Scientist: A helix methionine, cradled by the binder's aromatic rings, marks our site on the Amphi-Trp domain-containing protein from a SAR202 cluster bacterium. The binder is a nanobody, numbered sequentially rather than by an antibody scheme.

Target: MNTSDSNEKSKVDSEFQKYSLVGSPFKDQLKELDRLIEKTKSGTNIQIETDQENLIAIAPMKAMQGKLKCSISKSETNNWLLKLKIN

Starting nanobody: EVQLQASGGGFVQPGGSLRLSCAASGATLSRYTAGWFRQAPGKEREFVSAISSGRRPFHYYADSVKGRFTISRDNSKNTVYLQMNSLRAEDTATYYCAWVLIRIGAEPLDYWGQGTQVTVSS

In silico complex, binder last:
């Protein structure tokens, strides 16, 4: 048993701020993607749920422009999840 | 090893046209999203255009090039193209192609070509 107190600050908050674009028109989702990419560049990890396959098709290219990492998965609601973070 | 070769750049006067090509070797890229970026000296690299995979691909353009540039792909030649019309001095840059494989549950795989220079000047 080790109650070391030296590691309590090492728990990095790697949680993503979560946004859902489901149901919004594609043009509005594109605008919001651009805004969230800028927010990610400021240091916030961002998760986006979308129902638009075309958003998923282009989001990696837009993330590369911002030198961000991204990953894509399916959500629990069978939509798409796009995760963005700083490299 | 996937290697991408961008070509078709050159010197052109304002109002002129150029067609860029980006051919790939070492992989079949029919399932990849392809795109073009550009970088002028002293500036950050900027997105120009992208085209998704599939039979009815989605075409996407930066606002600064809409109506003047057209992206296309020929999967049988493993090549993406950028037709650039009505060129302006501000289009002067090194143009880079990129191919991205979207993978569910994993990070995308991306590949970059060497640049091709486009110079628009009187």
């Amino acid at each position: 048993m080790n109650t070391s107190d030296s590691n309590e600050k090492s728990k990095v908050d790697s949680e993503f701020q979560k946004y859902s674009l489901v149901g919004s028109p594609f043009k509005d989702q594109l605008k919001e993607l651009d805004r969230l990419i800028e927010k990610t560049k400021s240091g916030t990890n961002i998760q986006i749920e979308t129902d638009q396959e075309n958003l998923i098709a282009i989001a990696p290219m837009k993330a590369m422009q911002g030198k961000l990492k991204c990953s894509i998965s399916k959500s629990e609601t069978n939509n798409w999840l796009l995760k963005l973070k700083i490299n | 090893e996937v290697q991408l070769q961008a070509s078709g750049g050159g010197f052109v006067q304002p109002g002129g046209s150029l067609r860029l090509s980006c051919a790939a070797s070492g992989a079949t890229l029919s399932r990849y999203t392809a795109g073009w970026f550009r970088q002028a000296p002293g500036k950050e690299r900027e997105f120009v255009s992208a085209i998704s995979s599939g039979r009815r691909p989605f075409h996407y353009y930066a606002d600064s090039v809409k109506g003047r540039f057209t992206i296309s792909r020929d999967n049988s030649k493993n090549t993406v193209y950028l037709q650039m019309n009505s060129l302006r001095a501000e289009d002067t840059a090194t143009y880079y192609c990129a191919w991205v494989l979207i993978r569910i549950g994993a990070e995308p795989l991306d590949y970059w070509g060497q640049g091709t220079q486009v110079t628009v000047s009187s």

Colleague: That residue is the target's Met61. Every structure and binding effect we discuss is computed, not measured.

Scientist: In CDR3, Pro108 rests on target Pro60 and Cys70, and Asp110 on target Met64. How does binding shift, if at all, with P108W and D110T?

Colleague: It is predicted to shift downward, so the start remains our reference. Trp108 also reaches target Ile72 and Leu82, but binder Thr33 loses its hydrogen bond to the target's Ala57 backbone. The bulky ring may displace the binder.

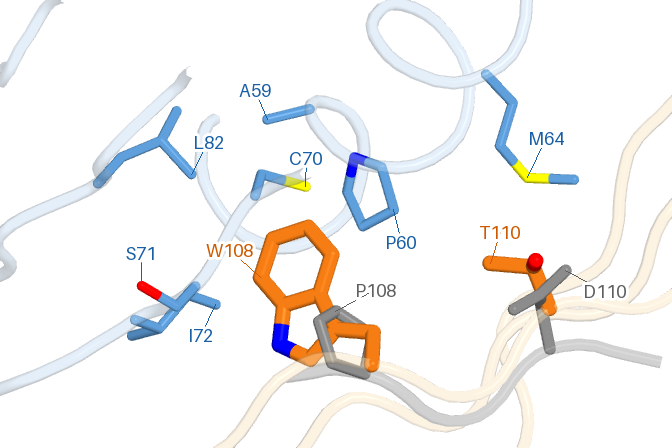
P108W and D110T near target Pro60, Met64 and Cys70, with old side chains gray, new ones orange and target residues blue. Only one of the repeated predictions is pictured each time, with dashes for its possible hydrogen bonds; the text counts only contacts that most of the models share.

Scientist: Binder Ile104 touches target Trp80, while Ser52 grazes target Ala57 and Ala106 skims target Ser71 and Ile72. Are S52E, I104W and A106T worth it?

Colleague: Probably not; predicted binding falls sharply. Trp104 adds target Ile72 and Ser73, and Glu52 presses on target Ala57, but binder Tyr60 loses its hydrogen bond to target Lys62. A charge against alanine's methyl group may be costly.

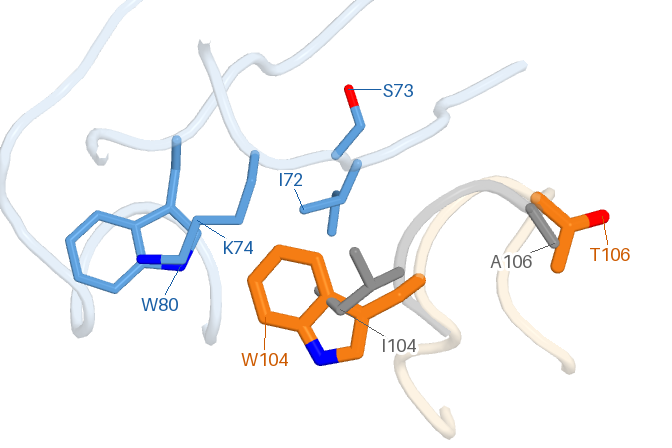
I104W and A106T beside target Ile72, Ser73 and Trp80.

Scientist: Binder Val100 contacts target Met61 and Met64, and Ala98 just brushes the former. Should A98G and V100A go into affinity maturation?

Colleague: No; they severely undermine modelled binding. Both smaller residues hardly reach the target, probably leaving a hollow over its hydrophobic helix face.

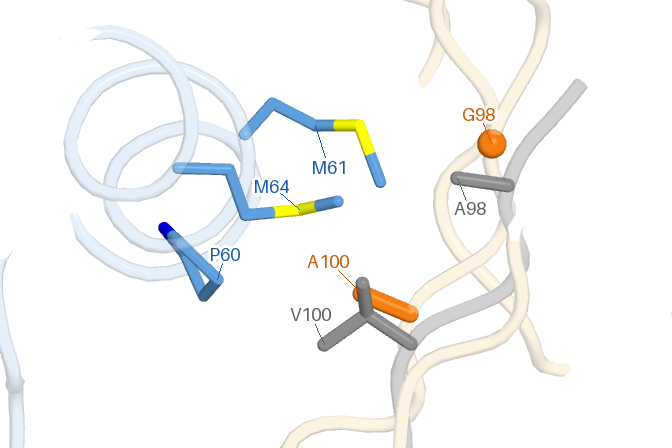
A98G and V100A near target Pro60, Met61 and Met64.

Scientist: In CDR2, Phe58 lies against target Phe26, Asn54 and Ile58. Binder Ala34 and Ser52 only graze the helix. Which way does binding move with A34Y, S52F and F58L?

Colleague: Far downward, in the prediction. Leu58 keeps only target Asn54, Phe52 meets target Glu53 and Ala57, and Tyr34 adds no firm contact. Lost aromatic coverage and crowding could both contribute.

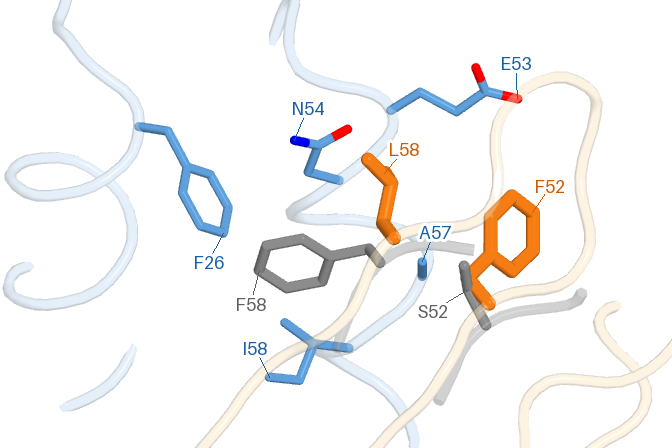
F58L and S52F beside target Phe26, Glu53, Asn54 and Ala57.

Scientist: I'm thinking about L29A and P108S. Binder Leu29 has no lasting target contact, and Pro108 sits against target Pro60 and Cys70. Worth it?

Colleague: Probably, yes. A gain is predicted, and this variant becomes the reference. Ala29 stays out of the interface, while Ser108 forms a backbone-to-backbone hydrogen bond with target Cys70. Serine has the amide hydrogen that proline lacks, which may help CDR3 pair with the target strand, though the substitutions aren't tested apart.

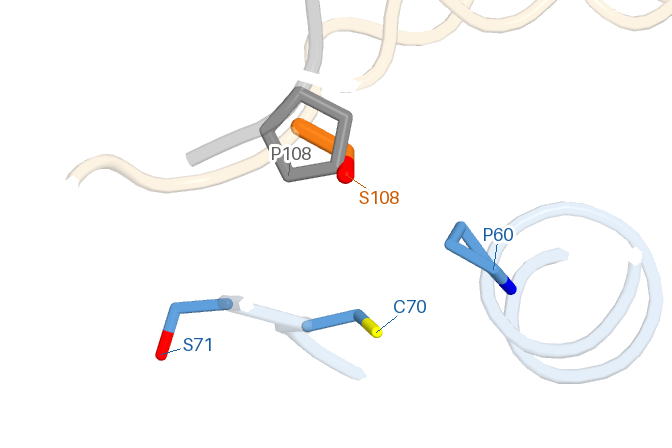
P108S beside target Pro60, Cys70 and Ser71.

Scientist: Should F58Y, E107W and D110N enter the maturation round? Binder Phe58 touches target Phe26, Asn54 and Ile58, Glu107 touches target Lys69, and Asp110 target Met64.

Colleague: Yes; together they boost predicted binding and make the new reference. Tyr58 hydrogen-bonds to target Glu53, binder Tyr60 takes over target Phe26, and Asn110 stays on the methionine. Trp107 spreads across target Lys69, Cys70, Ser71, Lys83 and Lys85. An indole suits the long hydrocarbon stems of lysines, but any of these substitutions could contribute.

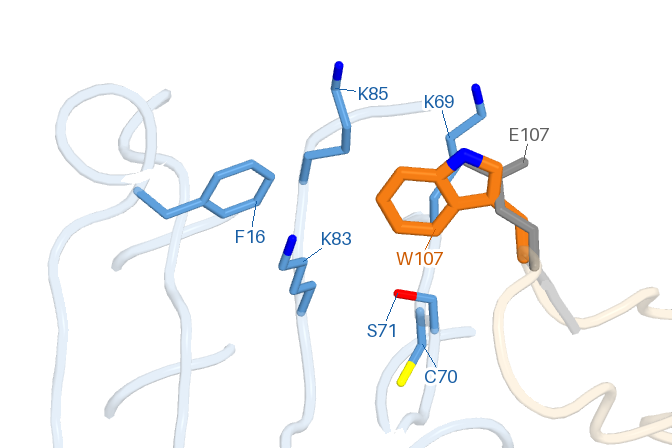
E107W among target Lys69, Ser71, Lys83 and Lys85.

Scientist: Binder Ser108 now bonds to the target's Cys70 backbone through both backbone and side chain, and Trp99 skims target Met61 and Met64. How does binding respond to W99N and S108I?

Colleague: It drops in the model. Ile108 keeps the backbone bond and leans on target Pro60, but has no hydroxyl to offer. That may matter, as may losing a tryptophan that could support the loop.

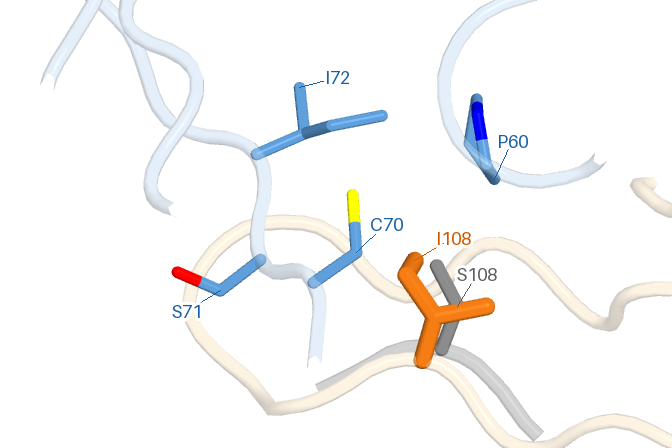
S108I beside target Pro60 and Cys70.

Scientist: Binder Val100 covers target Pro60 and Met61, and Ile102 nestles among target Ala57, Pro60 and Ile72. Are V100M and I102D worthwhile?

Colleague: Probably not; a large loss is predicted. Met100 trades target Met61 for Met64, and Asp102 lets go of target Ala57. Burying a carboxylate between proline and isoleucine likely strips away its water without supplying a partner.

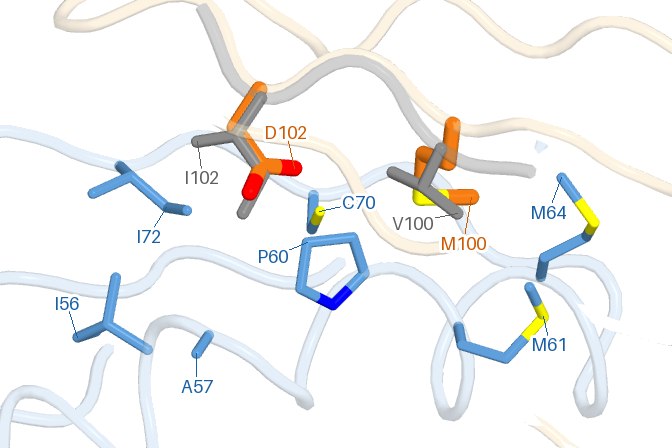
V100M and I102D near target Pro60, Met64 and Ile72.

Scientist: Binder Ala98 touches target Met64, and Ser108 bonds to target Cys70. Do A98L and S108I belong in maturation?

Colleague: No; they are expected to weaken binding. Leu98 adds target Met61 and Ile108 reaches target Pro60 and Met64, yet the serine's side-chain bond goes, as do hydrogen bonds from binder Thr33 and Arg45. Extra hydrophobic contact apparently doesn't compensate.

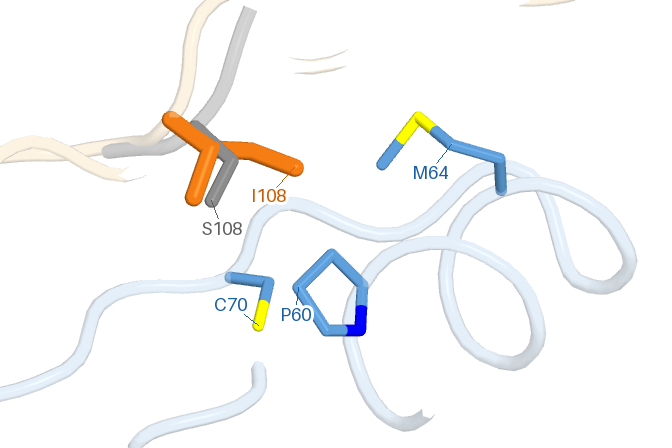
S108I near target Pro60, Met64 and Cys70.

Scientist: Binder Trp107 spans the target's lysine-rich sheet, and Asn110 meets target Met64. What happens to binding with W107E and N110I?

Colleague: The computed shift is steeply downward. Glu107 retains only target Lys69, while Ile110 still meets the methionine. This suggests broad coverage serves these lysines better than an opposite charge, although N110I may share the blame.

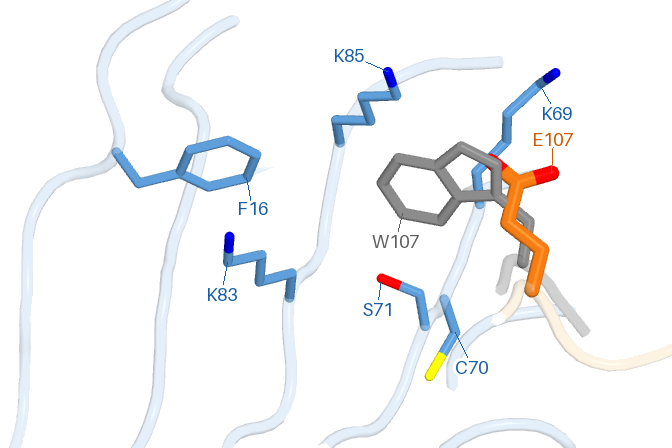
W107E among target Lys69, Ser71, Lys83 and Lys85.

Scientist: Binder Ile102 bridges the target's helix and strand, while Gly105 and Ser108 bond to target Ile72 and Cys70, respectively. Is I102S with G105L and S108L worth trying?

Colleague: Probably not; predicted binding falls a long way. Ser102 has no stable contact and Leu105 loses the backbone bond, although Leu108 reaches target Ile72. The loop seems to lose both a hydrophobic anchor and part of its strand pairing.

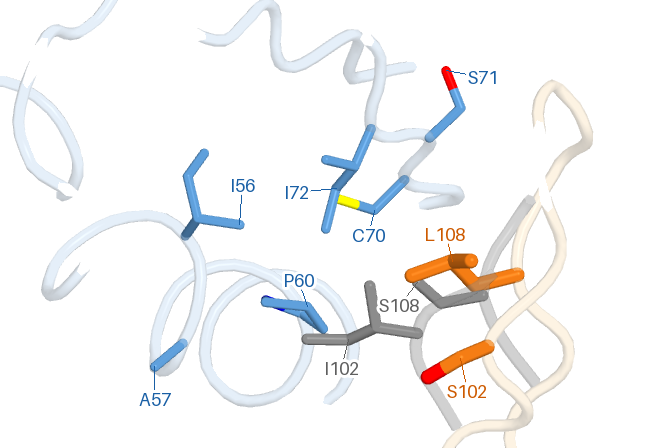
S108L and I102S near target Ala57, Pro60, Cys70 and Ile72.

Scientist: In CDR1, Thr33 bonds to the target's Ala57 backbone and touches its Met61. Binder Ser108 holds target Cys70, and Asn110 target Met64. Should T33I, S108I and N110I go forward?

Colleague: No; modelled binding is much weaker. Each isoleucine still touches the target, but the hydroxyl bonds from binder positions 33 and 108 vanish. Exposed target backbone probably prefers a polar partner.

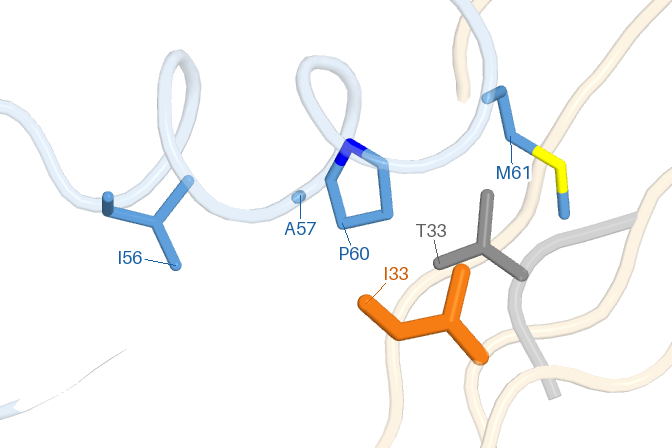
T33I beside target Ala57 and Met61.

Scientist: Binder Tyr58 bonds to target Glu53 and touches its Asn54, and Ile102 contacts target Ala57, Pro60 and Ile72. Does binding shift with Y58L and I102M?

Colleague: It shifts downward in the prediction. Leu58 keeps only target Asn54, and Met102 swaps target Ala57 for Ile56. Since methionine preserves hydrophobic contact, the missing tyrosine ring and hydroxyl are a plausible cause.

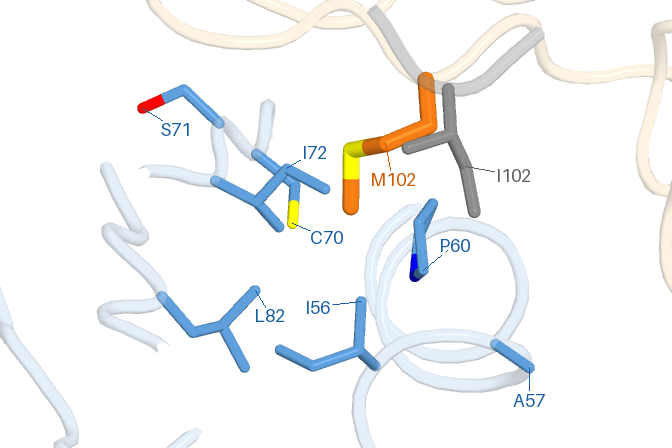
I102M among target Ile56, Ala57, Pro60 and Ile72.

Scientist: Binder Ala34 grazes target Met61, and Asn110 rests on target Met64. Are A34S and N110G worth making?

Colleague: Probably, yes. Binding is predicted to rise, and this becomes the reference. Ser34 and Gly110 only brush those methionines, so the contacts don't explain the gain. Glycine might let the loop settle more comfortably.

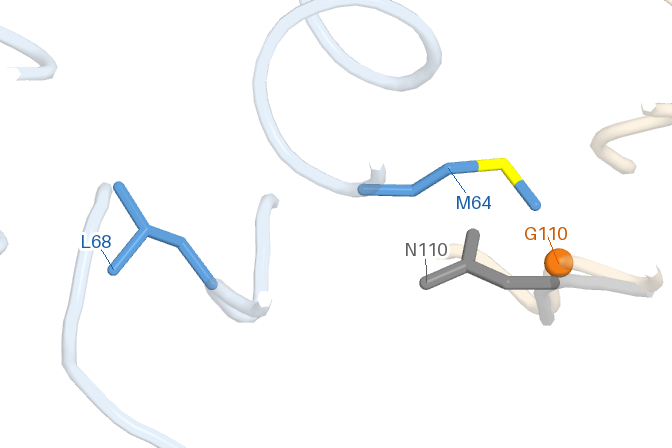
N110G near target Met64 and Leu68.

Scientist: Binder Val100 sits on target Pro60 and Met61, while Ser108 touches that proline and bonds to target Cys70. Should maturation include V100L and S108D?

Colleague: No; they greatly reduce computed binding. Leu100 adds target Met64, but binder Thr33 loses its hydrogen bond. Asp108 keeps the backbone pairing, yet its carboxylate cannot donate a bond as serine's hydroxyl can. Crowding and misplaced charge may both count.

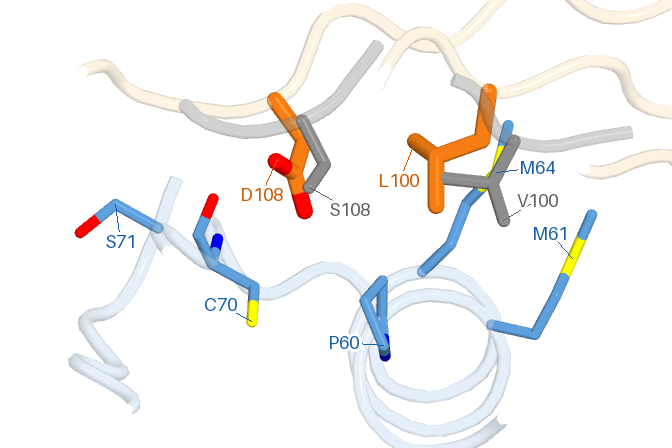
V100L and S108D near target Pro60, Met61, Met64 and Cys70.

Scientist: Binder Ser52 and Gly110 lightly touch target Ala57 and Met64, respectively, and Gly105 pairs with target Ile72. How does binding change with S52T, G105L and G110R?

Colleague: It is predicted to drop sharply. Thr52 meets target Ala57, Leu105 keeps its bond and adds target Ser73, and Arg110 lies along target Met64 and bonds to the target's Leu68 backbone. Those gains don't account for the result; perhaps these positions need to stay small.

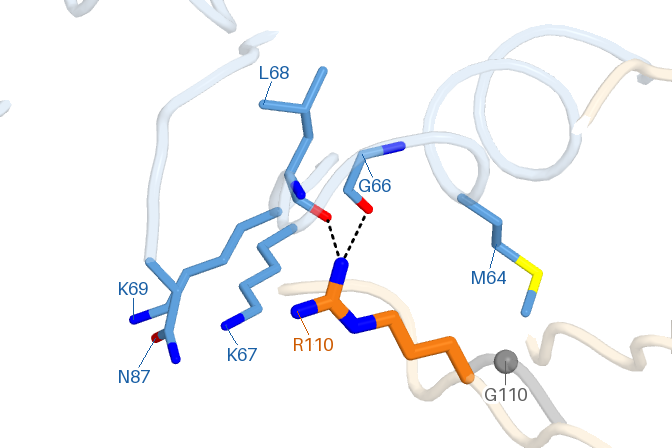
G110R beside target Met64 and Leu68.

Scientist: Binder Tyr58 engages target Glu53 and Asn54, while Ser34 and Ser52 skim the helix. Are S34G, S52G and Y58A worth it?

Colleague: Probably not; expected binding is far lower. Ala58 loses the bond to target Glu53 and scarcely reaches its Asn54, and neither glycine makes firm contact. Removing the ring likely uncovers this end of the site, and the glycines may loosen the binder.

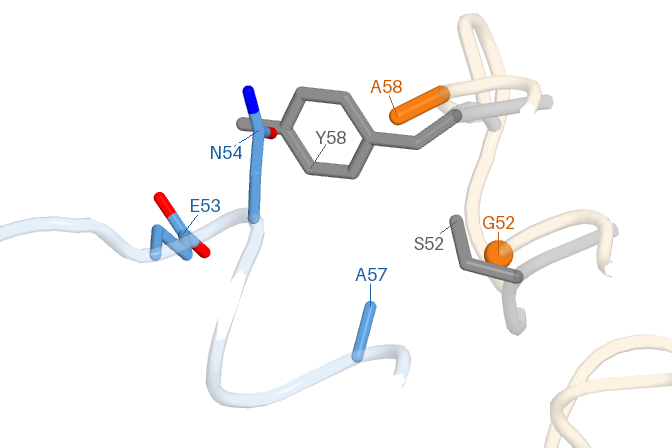
Y58A and S52G near target Glu53, Asn54 and Ala57.

Scientist: Binder Ser52 grazes target Ala57, and Val100 covers target Pro60 and Met61. Should S52K and V100I join the maturation round?

Colleague: No; predicted binding suffers heavily. Lys52 presses on target Ala57 and Ile100 adds target Met64, but binder Thr33 and Tyr60 lose their hydrogen bonds to the helix backbone. The larger side chains may prop the surfaces apart.

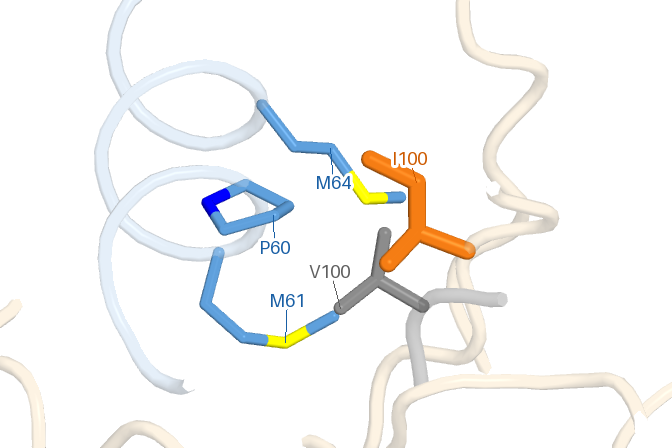
V100I beside target Pro60, Met61 and Met64.

Scientist: Which design comes out best overall?

Colleague: The one carrying L29A, A34S, F58Y, E107W, P108S and D110G relative to the start. It is predicted to bind far better, with a confidently modelled interface.

Final nanobody: EVQLQASGGGFVQPGGSLRLSCAASGATASRYTSGWFRQAPGKEREFVSAISSGRRPYHYYADSVKGRFTISRDNSKNTVYLQMNSLRAEDTATYYCAWVLIRIGAWSLGYWGQGTQVTVSS

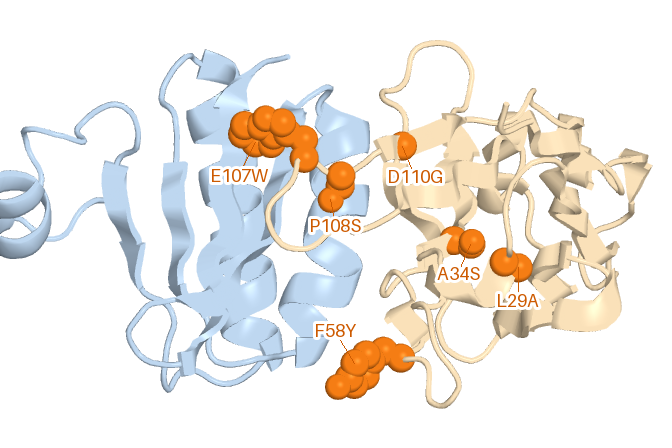
The whole final complex, with the target pale blue, the binder pale orange and side chains that differ from the start as orange spheres.

Scientist: So what does this target want from a binder?

Colleague: The substitutions come in groups, so individual preferences are inferences. On the helix, the predictions favor snug hydrophobic contact: binder Val100 on target Pro60 and Met61, Ile102 bridging to target Ile72, and framework Phe37 and Trp112 against the methionines. Around these, they favor hydroxyls, with binder Thr33, Tyr58 and Tyr60 bonding to target Ala57, Glu53 and Asn54, respectively.

Along the strand, they favor backbone pairing from binder Gly105 and Ser108, the serine's extra hydrogen bond, and a broad aromatic at binder 107 across the target lysines. Small residues appear to suit binder 34, 52 and 110.

They disfavor charge at binder 102, resizing Val100, losing the rings at 58 or 107, and bulk at 52, 105 or 108. Added contact often accompanies weaker predicted binding here, particularly when existing hydrogen bonds disappear.